# Nanobody designs against a TrmB domain protein

The target is a transcription regulator TrmB N-terminal domain-containing protein from Thermoplasmata.

Target sequence: MFTWIFGENPFVKVLDFMTDHLDYDYSVSDIAEYSEVSRPSVYRVLPALLEKGIIAKTREVGNSTMYKLDTGNSVVRQMLKFDFELSRLIAESEKVPQATVQKTSAKKNARPQTRHSGVATFS

Starting nanobody, numbered sequentially along the chain: QVQLQESGGGLVQAGGSLRLSCAASGSSVNALYLTWYRQAPGKQREWVATMFRALPDMYASSVEGRFTLSRDNAKNTVYLQMNSLKPEDTAVYYCNLVRGGRRYWGQGTQVTVSS

Predicted structure:
């Protein structure tokens, strides 16, 4: 929902991708591909995301650093609640009878090019 | 392709209980959030409850304390346990999943609470 409300700049596109994909960690190349942002733009926005604790480094795989949304961060948790509240308002409004066609990656189940991080379930 | 299937609706007396199921395919029910909505005839769709992966579950004030969310990851299914049902709970219940910027809906299951 973040690109819907805030626009499609690189920071928002990367954020929107990471909040929608909690099953895996991702390399810079994966993030660039699936968020439809250039690699240079990903490198430009990553430092702010890391500094604010929105994303975290998880592991190294070959020459690639892997990143994941930090759902333990209170700022991130508030952002996720905001995303849900937007979705709820749309769903309760009969002015939008179904999801509008949005520019999303066509890559459902976006999988990293490197090894899976494994699936962890916890609350 | 993400698909959702609700089940477990039916006719029940006031004060009774039902358990609704939302079974998913093409996506995990352990998504960012999975939401139950309901719609009574002639009314707008109303939020009921949301299961979050990373937040405490949330409930509409009209159902809090009576309805409970749970999940069975092995069956890829979320449940809505509905206790102390009232005639006002009569509606078609829908589960909803948001994935890849798209909203997915089930076909709905009818719940009818008679006095």
């Amino acid at each position: 929902m973040f690109t819907w409300i805030f626009g499609e700049n690189p920071f928002v596109k990367v954020l929107d991708f990471m909040t929608d994909h909690l099953d895996y960690d991702y390399s810079v190349s994966d993030i660039a591909e699936y968020s439809e942002v250039s690699r240079p733009s990903v490198y430009r926005v990553l430092p702010a995301l890391l500094e604010k604790g929105i994303i975290a480094k998880t592991r190294e795989v070959g020459n690639s650093t892997m990143y994941k949304l930090d759902t333990g961060n209170s700022v991130v948790r508030q952002m996720l609640k905001f995303d849900f509240e937007l979705s709820r308002l749309i769903a309760e409004s009969e002015k939008v009878p179904q999801a509008t066609v949005q520019k999303t990656s066509a890559k459902k189940n976006a999988r990293p090019q490197t090894r899976h991080s494994g699936v962890a379930t916890f609350s | 392709q993400v698909q959702l299937q609700e089940s477990g609706g039916g006719l029940v007396q006031a004060g009774g209980s039902l358990r609704l199921s939302c079974a998913a395919s093409g996506s995990s029910v352990n998504a960012l959030y999975l939401t139950w909505y309901r719609q009574a005839p002639g009314k707008q769709r109303e939020w009921v409850a949301t299961m979050f992966r990373a937040l405490p579950d949330m409930y509409a004030s009209s159902v809090e304390g009576r309805f409970t969310l749970s999940r069975d990851n092995a069956k890829n299914t979320v449940y809505l346990q509905m206790n102390s049902l009232k005639p006002e709970d009569t509606a078609v219940y829908y589960c909803n999943l948001v994935r890849g910027g798209r909203r997915y809906w089930g076909q709905g299951t009818q719940v009818t609470v008679s006095s």

All structures and binding outcomes here are computed predictions, not laboratory measurements.

## V98Q + G101S + R103Q

In the binder's CDR3, V98 and G101 only graze the target, while R103 rests on target I90. The mutated design ranks better than the start and becomes the running best.

Q98 and Q103 both hydrogen-bond to target S87, and Q98 also packs against target M1. S101 makes little contact, but nearby R99 gains a salt bridge to target D20. Glutamine can donate and accept hydrogen bonds, which plausibly suits the serine, though no mutation is tested alone.

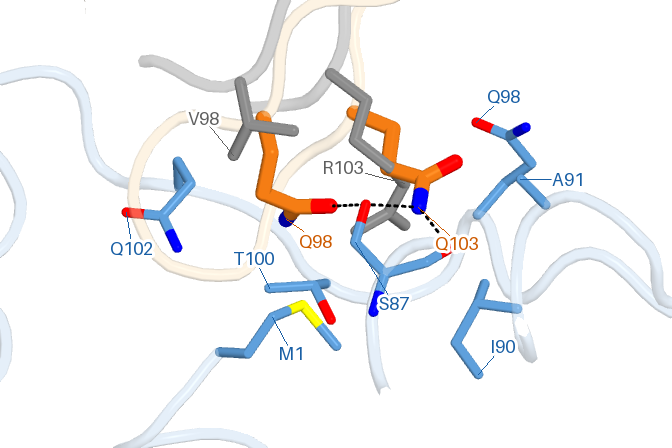
R103Q and V98Q near target M1, S87 and I90, with old side chains gray, new ones orange and target residues blue. These views use one predicted model apiece and draw its polar contacts as dashes; the discussion ignores those that don't recur across predictions.

## L32F + S101R + Q103L

L32 in CDR1 lies against target L80, S101 brushes the target's N-terminus, and Q103 bonds to target S87. The modelled interface deteriorates sharply.

R101 gains a salt bridge to target E8, and L103 packs on target M1, I90 and A91. However, F32 finds no stable partner, leucine cannot keep the S87 bonds, and binder Y33 loses a hydrogen bond to target D83. The added contacts apparently do not repay these losses.

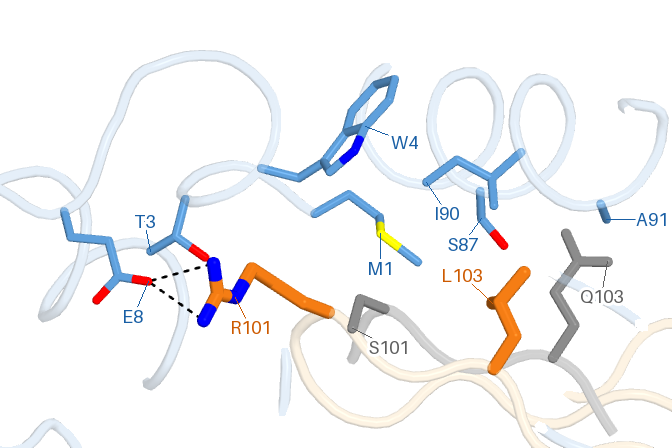
Q103L and S101R with target M1, T3, W4, E8, S87 and I90.

## L32S + Y33F + T50I

Beside L32, binder Y33 hydrogen-bonds to the side chain and backbone of target D83 and lies across F84 and S87. T50 in CDR2 also touches target F84. This combination is inferior to the running best by the score.

F33 and I50 retain the packing, but phenylalanine has no hydroxyl for D83, and S32 only skims target L80. Losing both the hydroxyl and the leucine's bulk probably contributes.

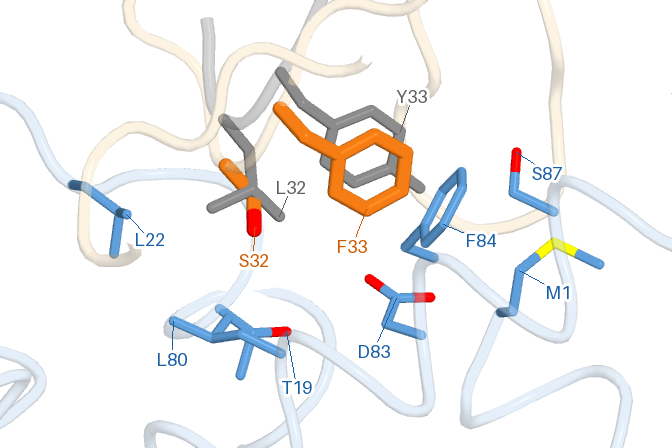
Y33F and L32S beside target L22, L80, D83 and F84.

## R53V + Q98V + Q103E

R53 in CDR2 packs on target L22 and pairs with D23, while the two CDR3 glutamines hold target S87. The design ranks far worse.

The binder shifts, V53 has no lasting contact, and V98 and E103 hardly reach S87. Binder R99 also loses its salt bridge to target D20. Weakening two separate patches at once may explain the size of the drop.

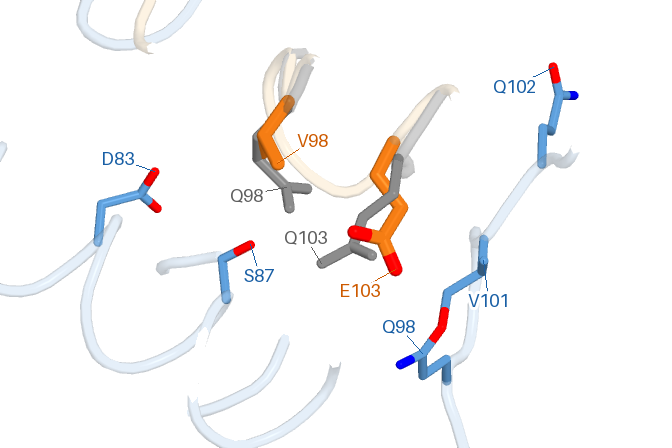
Q103E and Q98V near target D83 and S87, with the old binder laid onto the new pose.

## Q98V + S101G + Q103N

These mutations restore two starting residues and shorten Q103, replacing both glutamines that bond to target S87 and the lightly engaged S101. The result is computed to be strongly unfavorable.

V98 still touches target M1, but N103 forms no hydrogen bond to S87, and binder G100 loses its backbone bond to M1. Asparagine keeps the amide yet may be one methylene too short.

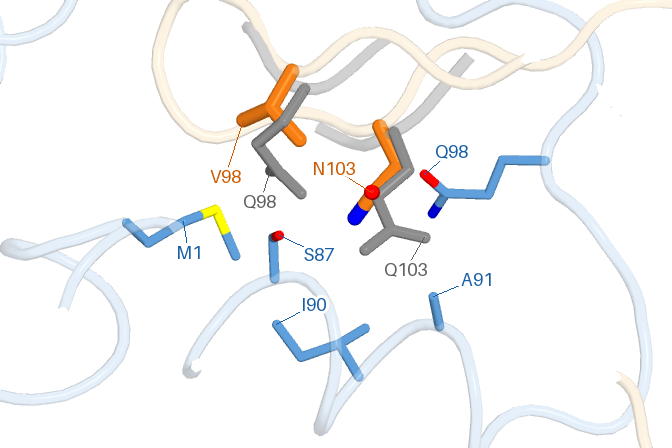
Q103N and Q98V with target M1, S87, I90 and A91.

## F52Y + N96L + S101R

F52 in CDR2 packs against target F84, whereas N96 and S101 in CDR3 make only glancing contacts. By the score, this design is far inferior.

Y52 stays on F84, L96 adds little, and R101 again pairs with target E8. The binder moves, and its Y33 loses both bonds to target D83. Both designs with R101 disturb that contact, so reaching for E8 may pull the binder out of place.

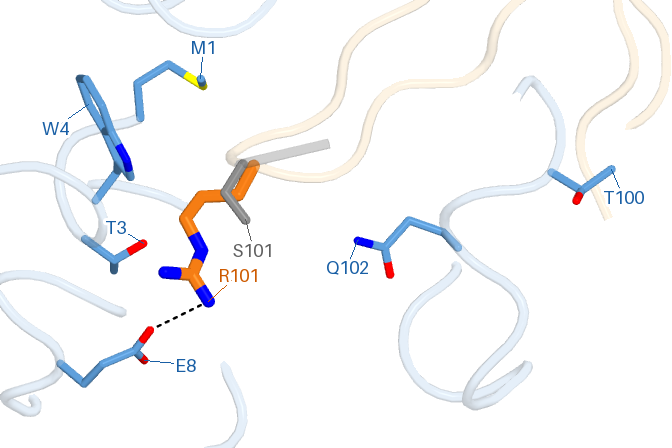
S101R near target T3, W4 and E8.

## Y33F + G100R + S101Y

Y33 bonds to target D83, the G100 backbone bonds to target M1 and D20, and S101 sits loosely by the target's N-terminus. The modelled interface deteriorates.

F33 again keeps the packing without the hydrogen bonds. R100 retains only the D20 bond, while Y101 picks up target T3. A second setback with Y33F suggests that the hydroxyl matters, although other mutations accompany it each time.

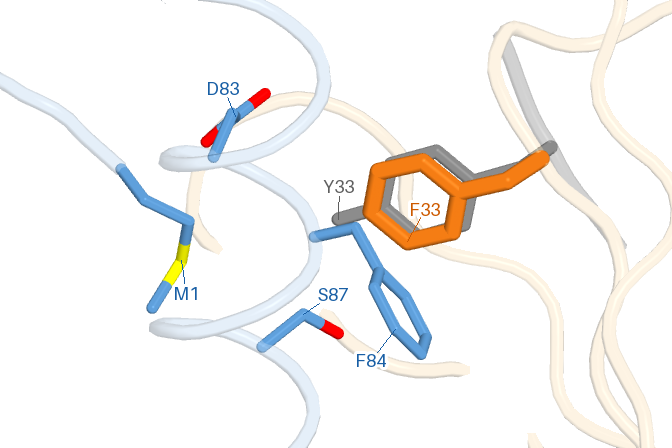
Y33F against target D83, F84 and S87.

## L32N + R53K + M58E

L32 touches target L80, R53 contacts target L22 and D23, and M58 in CDR2 has no consistent partner. The set is computed to be favorable and is carried forward as the running best.

N32 bonds to the backbone of target T19 and packs on D20 and L22, while K53 preserves the arginine's contacts. E58 forms a salt bridge with target K81, despite the like charge of target E85 nearby. These new polar contacts seem to outweigh the loss of binder R99's salt bridge to D20.

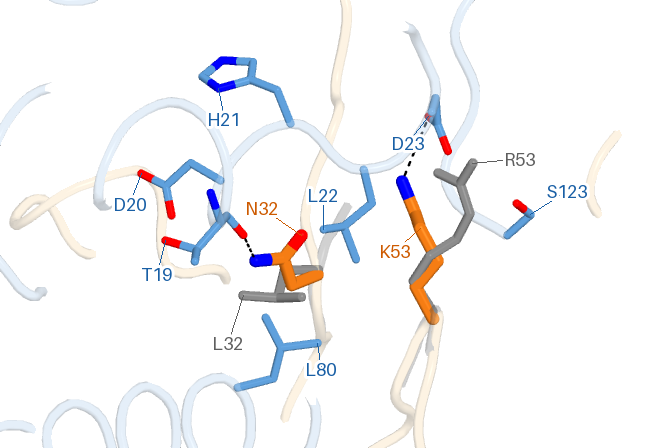
R53K and L32N among target T19, D20, L22, D23 and L80.

## L34I + T35L + A54V

In CDR1, L34 packs on target F122 and T35 grazes target F84. A54 in CDR2 fits against target T71, with its backbone bonded to R77. The design ranks much worse than the running best.

L35 gains packing on F84 and V54 keeps the alanine's contacts, but I34 leaves F122. The binder shifts, breaking the bonds from N32 and Y33 to the target backbone. Extra bulk or branching may disturb how these loops sit.

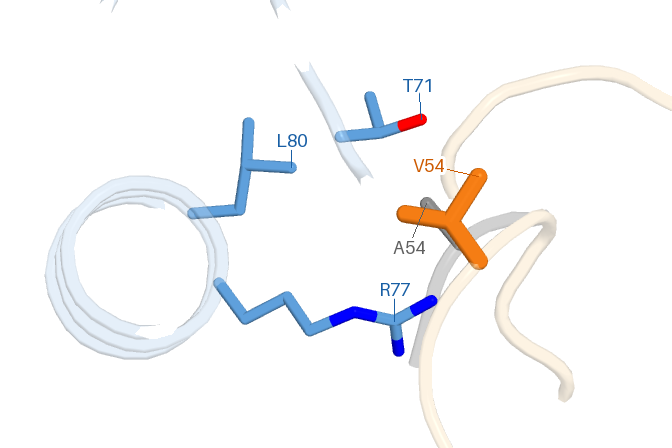
A54V beside target T71, R77 and L80, with the old binder laid onto the new pose.

## Y33Q + F52S + P56Y

Y33 and F52 both press on target F84, with Y33 also bonded to D83, while P56 in CDR2 is just within reach of target R77. The design is computed to be highly unfavorable.

The prediction settles on no reliable binding arrangement, so new contacts cannot be described. Swapping two aromatic rings for polar side chains probably removes too much of the hydrophobic surface around F84.

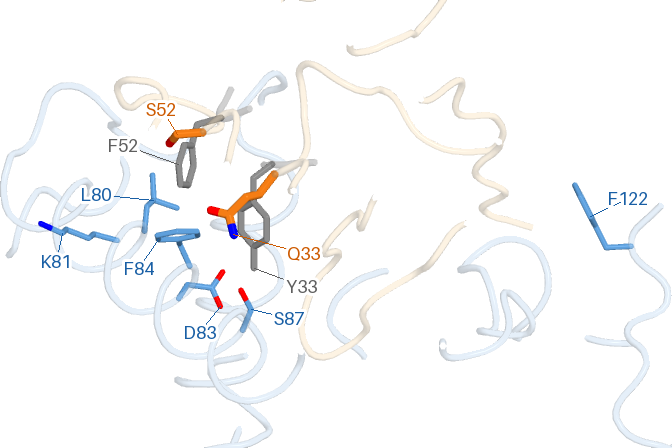
Y33Q and F52S with target L80, D83, F84 and S87.

## Y33A + R102I + Y104R

Y33 spans target D83, F84 and S87. In CDR3, R102 brushes target Q102, and Y104 packs on target Q102 and T104. The result is inferior by the score.

A33 keeps only the F84 contact, and neither I102 nor R104 engages the target steadily. Framework R45 also loses its bonds to the backbone of target A91 and K95. The smaller contact area is a likely cause.

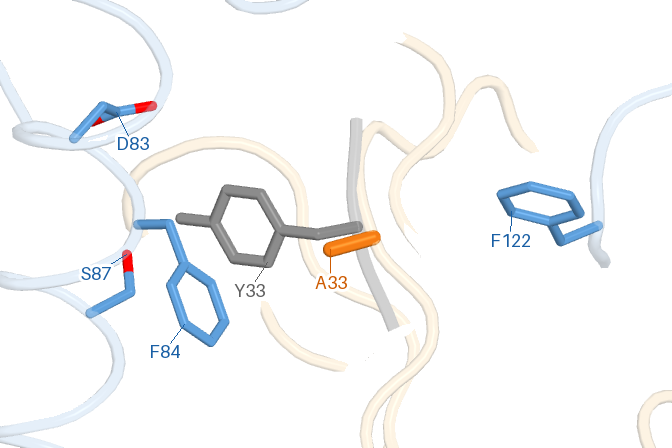
Y33A facing target D83, F84 and S87.

## L55K + R99N + R102H

L55 in CDR2 nestles against target R77, L80 and K81, while R99 and R102 touch the target only lightly. This design ranks worse.

The binder moves, K55 has no stable contact, and N99 and H102 remain marginal. A lysine is probably ill suited to a site flanked by two positive side chains, where leucine can simply pack against their carbon segments.

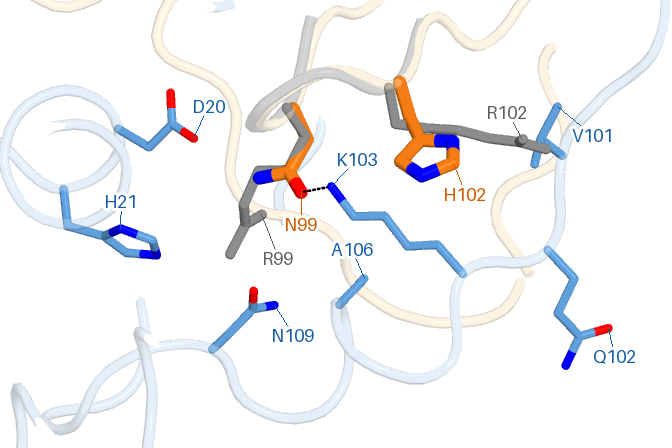
R99N and R102H near target D20, H21, V101 and Q102.

## N30L + L34P + Y104D

N30 in CDR1 skims target D20 through D23, L34 touches target F122, and Y104 lies on target Q102 and T104. The modelled interface deteriorates greatly.

L30 reaches F122, but P34 and D104 lose their partners. In the shifted pose, binder Y33 comes off target S87 and framework Y37 off target R88. Proline removes a backbone hydrogen-bond donor and may distort the strand carrying Y33.

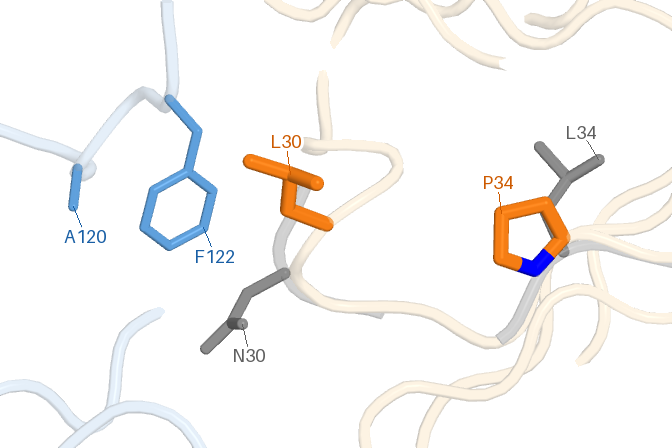
N30L and L34P near target A120 and F122, with the old binder laid onto the new pose.

## K53S + Q98V + S101G

K53 contacts target L22 and D23, Q98 touches target M1 and bonds to S87, and S101 is barely engaged. The design ranks about level, and the running best is kept.

The D23 salt bridge and Q98's hydrogen bond disappear, but the binder shifts so that its S28 bonds to D23 and its A31 to the L22 backbone, perhaps compensating. Q98V + S101G fared much worse alongside Q103N, which points to position 103, although the rest of the binder also differs.

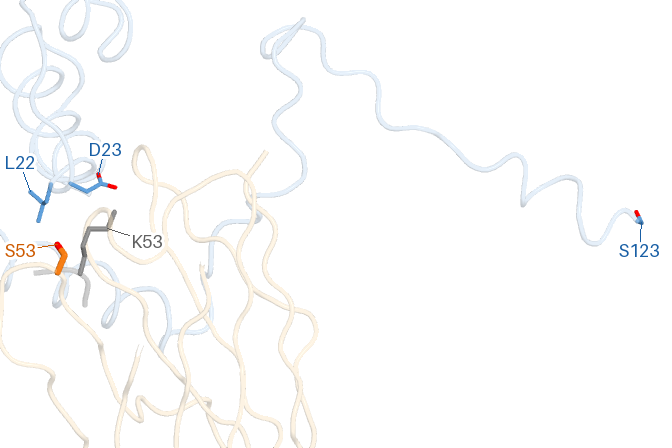
K53S beside target L22 and D23.

## V29I + L34M + K53L

V29 in CDR1 grazes target F122, L34 packs on it, and K53 holds target L22 and D23. The modelled interface improves, making this the running best.

Neither I29 nor M34 keeps a steady contact, and L53 packs on L22 and D23 without a salt bridge. As the binder resettles, its N32 trades the bond to target T19 for one to the L80 backbone, and its R99 regains target D20. Packing at position 53 therefore seems able to replace charge, though the gain cannot be assigned to one mutation.

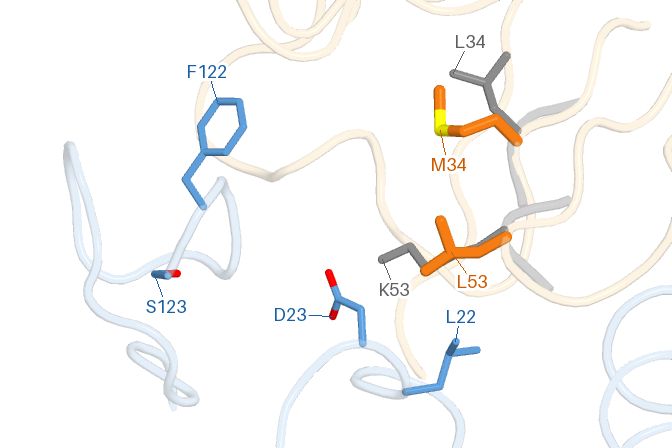
K53L and L34M with target L22, D23 and F122.

## S28V + L53N + R99H

S28 in CDR1 rests on target F122, L53 covers target L22 and D23, and R99 holds target D20 by a salt bridge and a hydrogen bond. The combination is computed to be unfavorable.

V28 moves to target S117, N53 exchanges packing for a bond to D23, and H99 lets go of D20. Binder N32 swings from target L80 back to T19. Reversing the preceding design's gains plausibly accounts for the decline.

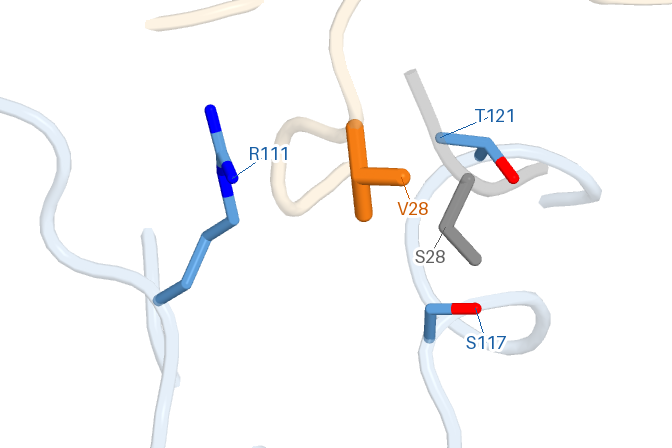
S28V near target R111, S117 and T121, with the old binder laid onto the new pose.

## S27R + L55Y + G100S

S27 in CDR1 brushes target F122, L55 sits among target R77, L80 and K81, and the G100 backbone bonds to target M1 and D20. The design is markedly inferior by the score.

R27 finds no partner, Y55 turns toward target T71, and S100 loses both backbone bonds. The binder shifts, taking its N32 off target L22 and L80. Tyrosine may be too large for the leucine's site, and the CDR3 turn may need glycine's flexibility.

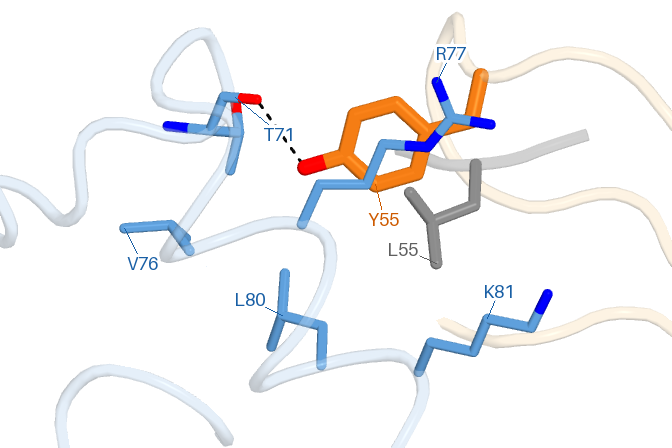
L55Y among target T71, R77, L80 and K81.

## What the predictions favor

The best design overall combines V29I + L32N + L34M + R53L + M58E + V98Q + G101S + R103Q. It ranks far better than the start, and its interface is predicted with confidence.

Final sequence: QVQLQESGGGLVQAGGSLRLSCAASGSSINANYMTWYRQAPGKQREWVATMFLALPDEYASSVEGRFTLSRDNAKNTVYLQMNSLKPEDTAVYYCNLQRGSRQYWGQGTQVTVSS

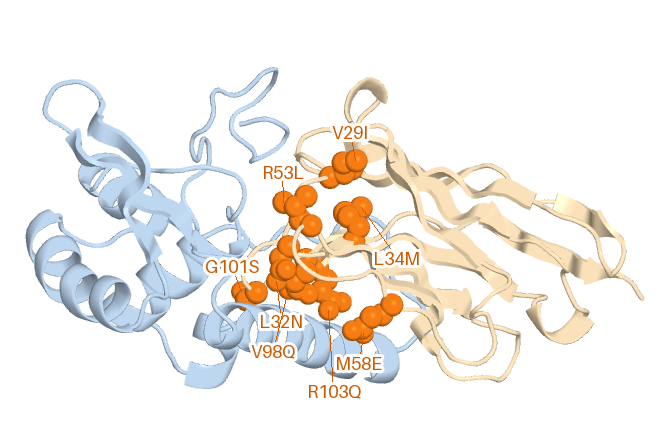
The whole final complex, with the target pale blue, the binder pale orange and side chains that differ from the start as orange spheres.

The predictions favor a binder built around the target helix from R77 to E92. Tyrosine at binder position 33 supplies a hydroxyl for target D83 and joins F52, T50 and W47 around target F84. Framework Y37, R45 and W105 cover target A91. Leucine at binder position 55 suits target R77, L80 and K81, and glutamate at 58 can pair with K81.

In CDR3, the models favor glutamine at 103 facing target S87, glycine at 100 and arginine at 99 near target D20, while Q98 appears more replaceable. Asparagine at binder position 32 can bond to the target backbone, and leucine at 53 covers target L22 without needing a charge.

The changes to avoid, all inferred from combined mutations, are replacing binder Y33 or Q103, removing the aromatic rings around target F84, and introducing lysine or tyrosine at 55, arginine at 101 or proline at 34.